Client: The target is a pancreatic secretory trypsin inhibitor-like protein from Archosauria: MKATVLFLLLSLALCCYQGNAETGGAAGRGTEATCGNYNLRKGCTKIFDPICGTDNLLYGNECLLCFQNLQRNTNVRIKNRGMC

The starting nanobody is: QVQLVESGGGLVQPGGSLRLSCAASGFTVSENTMNWYRQVPGQGLEWVTSIFVGDITFYADSVKGRFTVSRDNPKSTVSLQMNSLKPEDTGVYYCMANVQGPYAGSHWGQGTQVTVSS

Consultant: Every structure and binding effect discussed here is computed, not measured.

Client: Numbering each chain sequentially, what do S50N, V53A and Y59P in the binder's CDR2 do?

Consultant: They give a predicted loss. N50 grazes target L64 as serine did, and A53 keeps the backbone hydrogen bond to target Q71. P59 gives up a faint contact with target K46, and binder E46 leaves target F48. No single swap can be blamed.

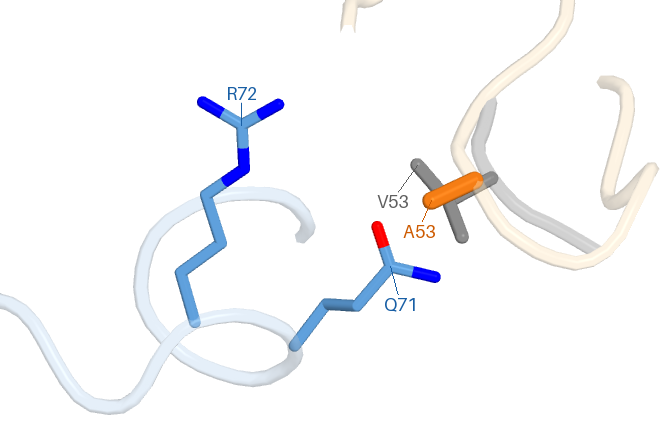
V53A near target Q71 and R72, with the old side chain gray, the new one orange and target residues blue. In every panel, a dashed line is a polar contact in that particular model; the text goes by what most predictions agree on, which may be fewer bonds.

Client: What about S50R alone?

Consultant: Predicted affinity decreases sharply. Serine only brushed target L64, and with arginine the complex cannot be placed reliably. A long, charged side chain may not fit beside that leucine.

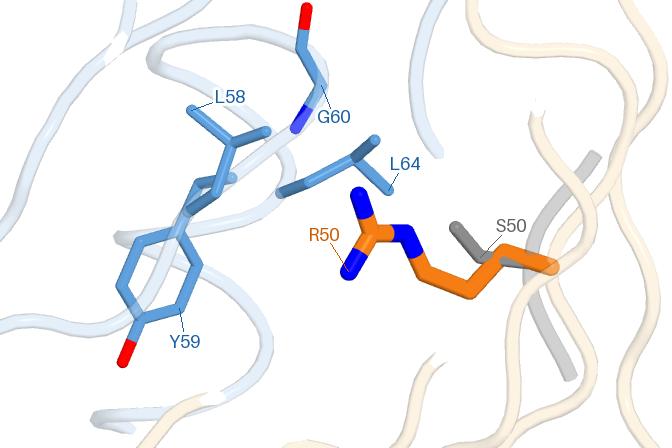
S50R with target L58, Y59, G60 and L64.

Client: And I56E, also in CDR2?

Consultant: Computed binding goes down. Isoleucine rested against target F67, whereas glutamate hydrogen-bonds to target Q71, and the binder shifts. The new bond apparently does not repay the lost hydrophobic contact.

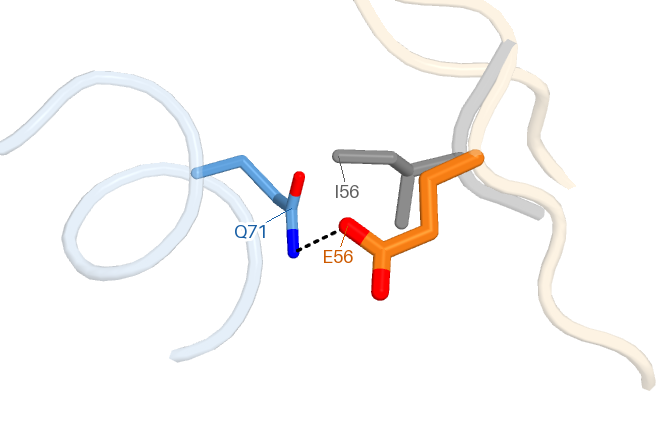
I56E with target Q71, the old binder overlaid on the new pose.

Client: How does S106Y in CDR3 fare?

Consultant: It scores far below the working design. Serine hydrogen-bonded to the backbone of target L58, and tyrosine yields no dependable pose. Its ring is probably too bulky so close to the target's strand.

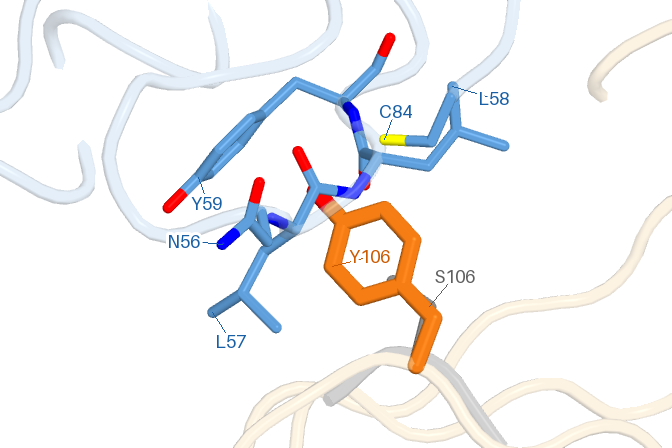
S106Y overlaid on the earlier pose, near target L57, L58 and Y59.

Client: What if S50 shrinks, with S50G?

Consultant: That is expected to be a weaker binder. The light touch on target L64 disappears and the pose moves, taking binder Y37 off target L58 and binder W47 off target G60. Serine may help support the surrounding framework contacts.

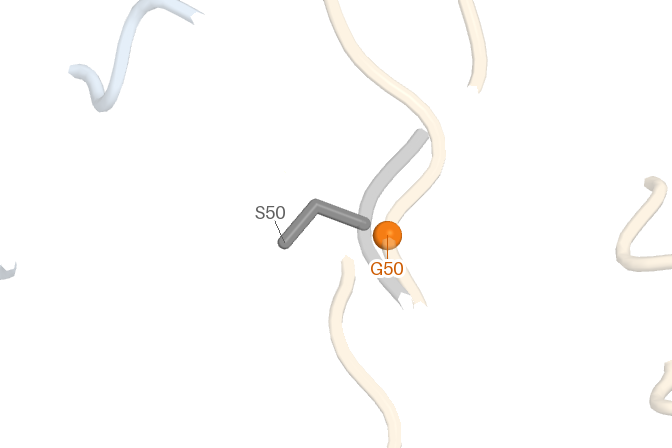
S50G, with the old binder overlaid on the new pose.

Client: Does F58W in CDR2 change anything?

Consultant: It brings a predicted loss. Phenylalanine lay against target G43, C44, L64 and F67; tryptophan trades L64 for L40. The framework contacts rearrange too: binder Y37 moves from target L58 to G60, binder E46 and W47 leave target F48, and binder E46 and R38 approach target K46. The larger ring may fit less comfortably.

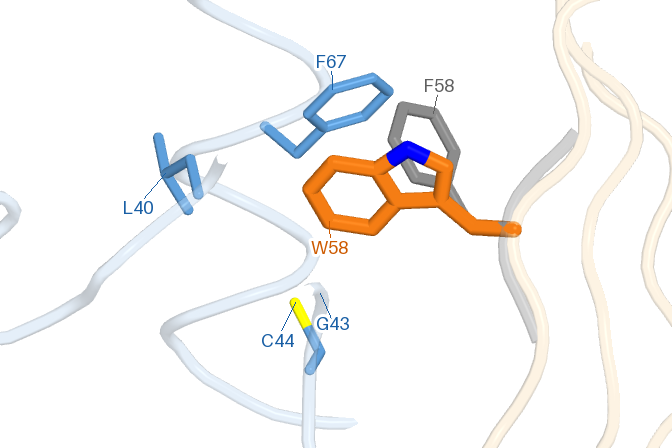
F58W with target L40, G43, C44 and F67, the old binder overlaid on the new pose.

Client: Next, N32Y and T33I in CDR1, with G105L in CDR3?

Consultant: Computed binding goes down steeply, leaving no trustworthy pose. N32 and G105 only skimmed target R72 and L57, respectively, while T33 hydrogen-bonded to target Q68. Isoleucine cannot make that bond, though any of these swaps could be responsible.

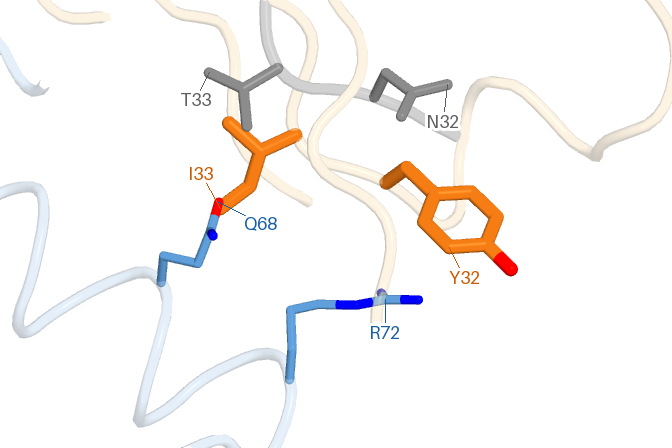
T33I and N32Y with target Q68 and R72.

Client: And T28I in CDR1, with N98Q and V99L in CDR3?

Consultant: The predicted loss is large, and the binder's placement becomes uncertain. T28 had no stable contact and V99 grazed target L57, but N98 leaned on L57 and hydrogen-bonded to the backbone of target L58. The longer glutamine might misplace that amide, although this step cannot isolate it.

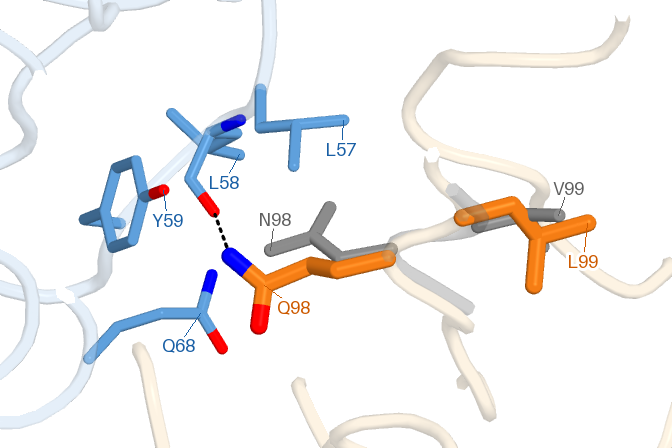
N98Q and V99L with target L57, L58, Y59 and Q68.

Client: What of T28I with I56R and Q100P?

Consultant: This scores far below the working design, again without a reliable pose. I56 covered target F67, and Q100 in CDR3 lay against target R72. A charge beside the phenyl ring or a proline constraining the loop could each be costly.

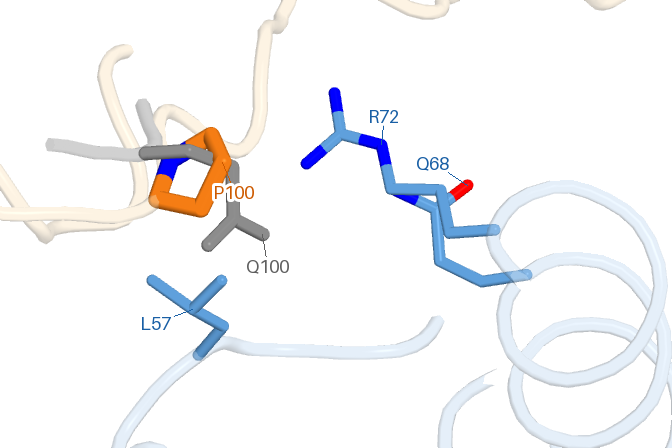
Q100P with target L57, Q68 and R72.

Client: How about M96I, at the base of CDR3?

Consultant: Predicted affinity decreases. Methionine reached target L58, but isoleucine makes no lasting contact, and binder E46 loses target F48. Both side chains are hydrophobic, so reach and shape seem to matter.

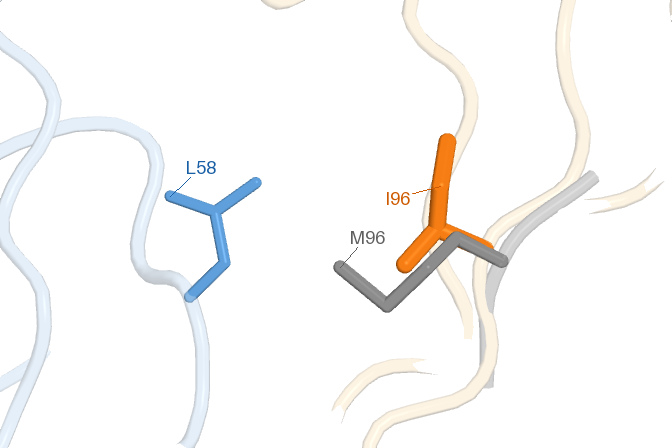
M96I with target L58.

Client: And N98G by itself?

Consultant: Computed binding goes down. Glycine loses the hydrogen bond to target L58's backbone and hardly meets L57. Binder Q100 also slips off target R72, and binder E46 off F48. Asparagine appears to anchor CDR3 to the strand.

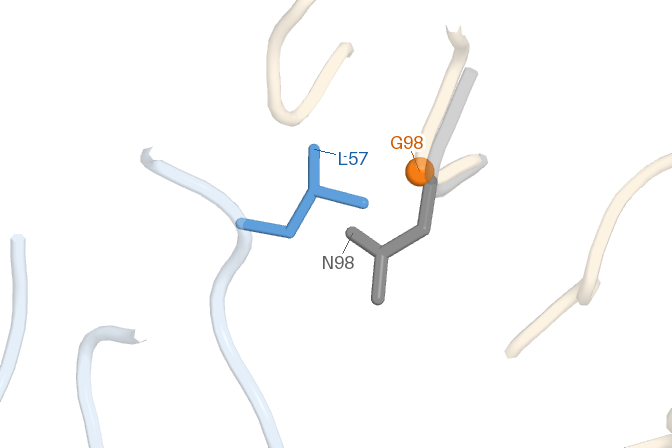
N98G with target L57, the old binder overlaid on the new pose.

Client: What happens with F58V?

Consultant: It gives a predicted gain and becomes the working design. Valine keeps target G43 and F67 while releasing C44 and L64. The framework rearranges just as with F58W, so that change alone cannot explain the gain. Perhaps a smaller side chain lets the surfaces settle together more easily.

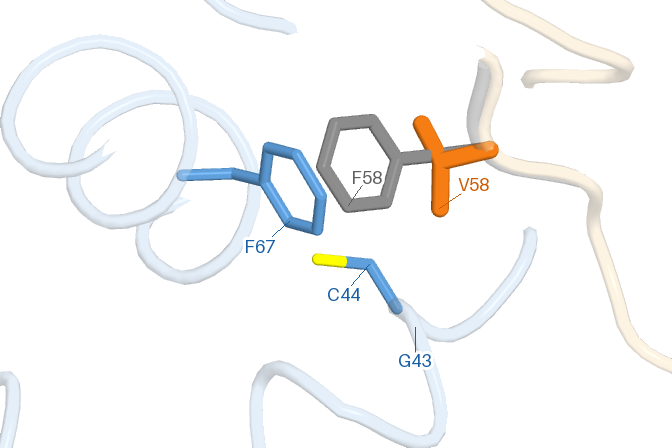
F58V with target G43, C44 and F67, the old binder overlaid on the new pose.

Client: On that design, what do T33H, N98V and Q100M do?

Consultant: Predicted affinity decreases greatly, and no convincing pose emerges. The swaps replace the hydrogen-bonding partners of target Q68 and L58, along with Q100, which by now only brushed the target around L57 and R72. Disturbing those bonds is a plausible but unconfirmed cause.

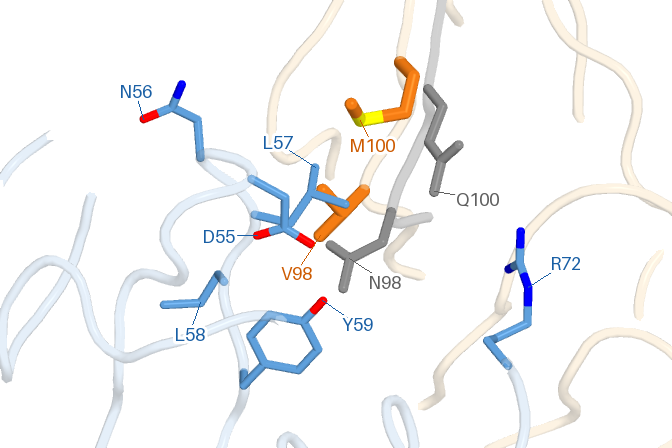
Q100M and N98V overlaid on the earlier pose, near target L57, L58 and R72.

Client: And G105V in CDR3?

Consultant: It is expected to be a stronger binder, so it carries forward. Like glycine, valine only skims target N56 and L57. However, binder A104 now rests on L57 and binder M96 regains target L58, suggesting that valine helps by shaping the loop.

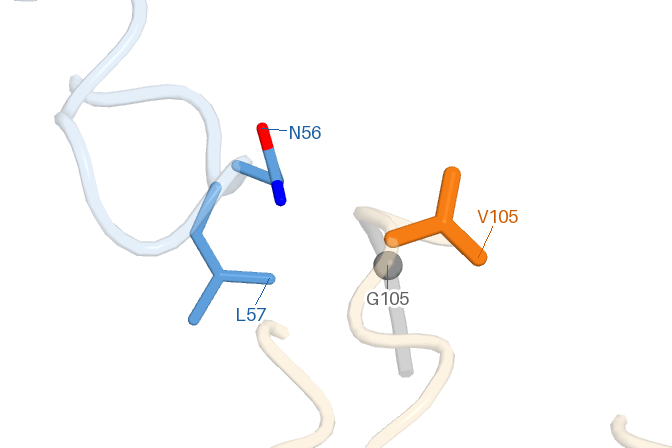
G105V with target N56 and L57.

Client: What does G54E in CDR2 do?

Consultant: Computed binding is essentially unchanged. Neither residue holds a contact with the target, so the charge probably faces solvent. The working design keeps glycine.

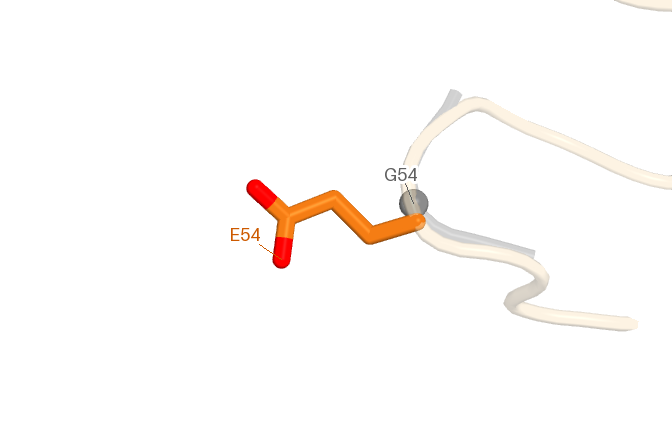
G54E in the binder's CDR2.

Client: And next door, V53W?

Consultant: That is a large predicted loss. In the working design valine sits against target R72, but tryptophan ends up at target K46 in a shifted pose. The original site may have no room for its rings.

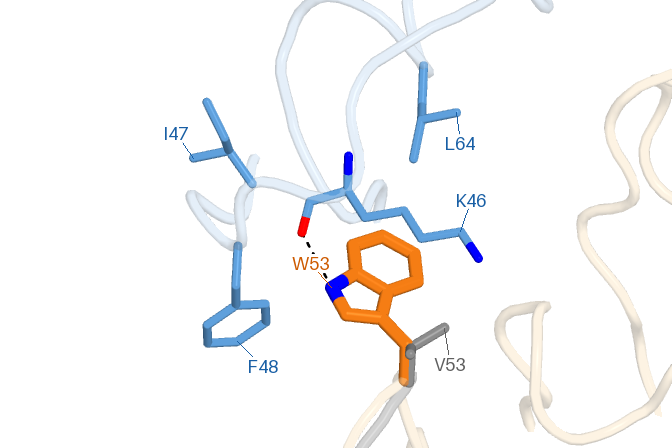
V53W with target K46, I47, F48 and L64, the old binder overlaid on the new pose.

Client: How does A104Y in CDR3 compare?

Consultant: It scores far below the working design. Alanine fitted against target L57, whereas tyrosine leaves the pose unresolved. As at binder position 106, an aromatic ring probably crowds the strand.

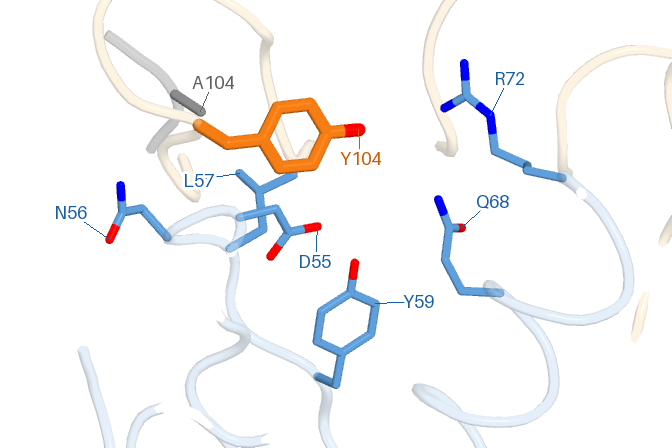
A104Y overlaid on the earlier pose, near target N56, L57, Y59 and Q68.

Client: What about F52Y and V58M in CDR2, with Q100R?

Consultant: Predicted affinity increases, and all three swaps are kept. Y52 lies against target F67, Q68 and Q71, as phenylalanine did. M58 retains target G43 and F67 and recovers C44, perhaps through its flexible reach. R100 presses against target R72 where glutamine only grazed it, despite their like charges. The credit cannot be divided among them.

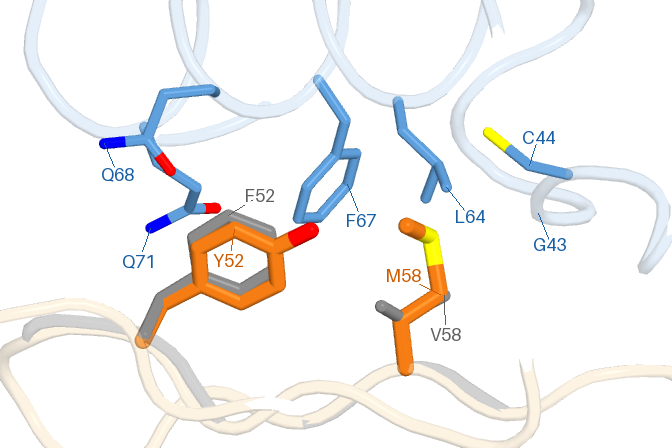
F52Y and V58M with target G43, C44, F67, Q68 and Q71, the old binder overlaid on the new pose.

Client: Which design comes out best overall?

Consultant: That one, carrying F52Y, F58M, Q100R and G105V relative to the start. It is expected to be a much stronger binder, and its interface is modelled with confidence: QVQLVESGGGLVQPGGSLRLSCAASGFTVSENTMNWYRQVPGQGLEWVTSIYVGDITMYADSVKGRFTVSRDNPKSTVSLQMNSLKPEDTGVYYCMANVRGPYAVSHWGQGTQVTVSS

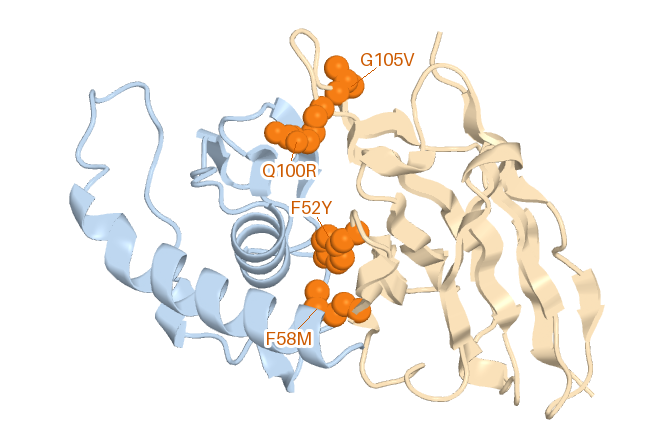
The final complex, with the target pale blue, the binder pale orange and side chains that differ from the start as orange spheres.

Client: So what does this target want from a binder?

Consultant: The predictions favor hydrophobic cover for the target's helix around F67: an aromatic residue at binder position 52, isoleucine at 56, and valine or methionine at 58. Binder T33 adds a hydrogen bond to target Q68.

Along the target's strand at L57 and L58, they favor compact polar residues, binder N98 and S106, bonding to the backbone. Binder A104 and W108 supply nonpolar contact, with methionine preferred at 96 and valine at 105. In the framework, Y37, L45 and W47 cover the target's surface around K46, F48 and G60, while binder E46 forms a salt bridge with target K46.

The predictions argue against large aromatics at binder positions 53, 104 and 106, tryptophan at 58, glutamate at 56, removing the side chain of N98, and replacing S50 with arginine or glycine.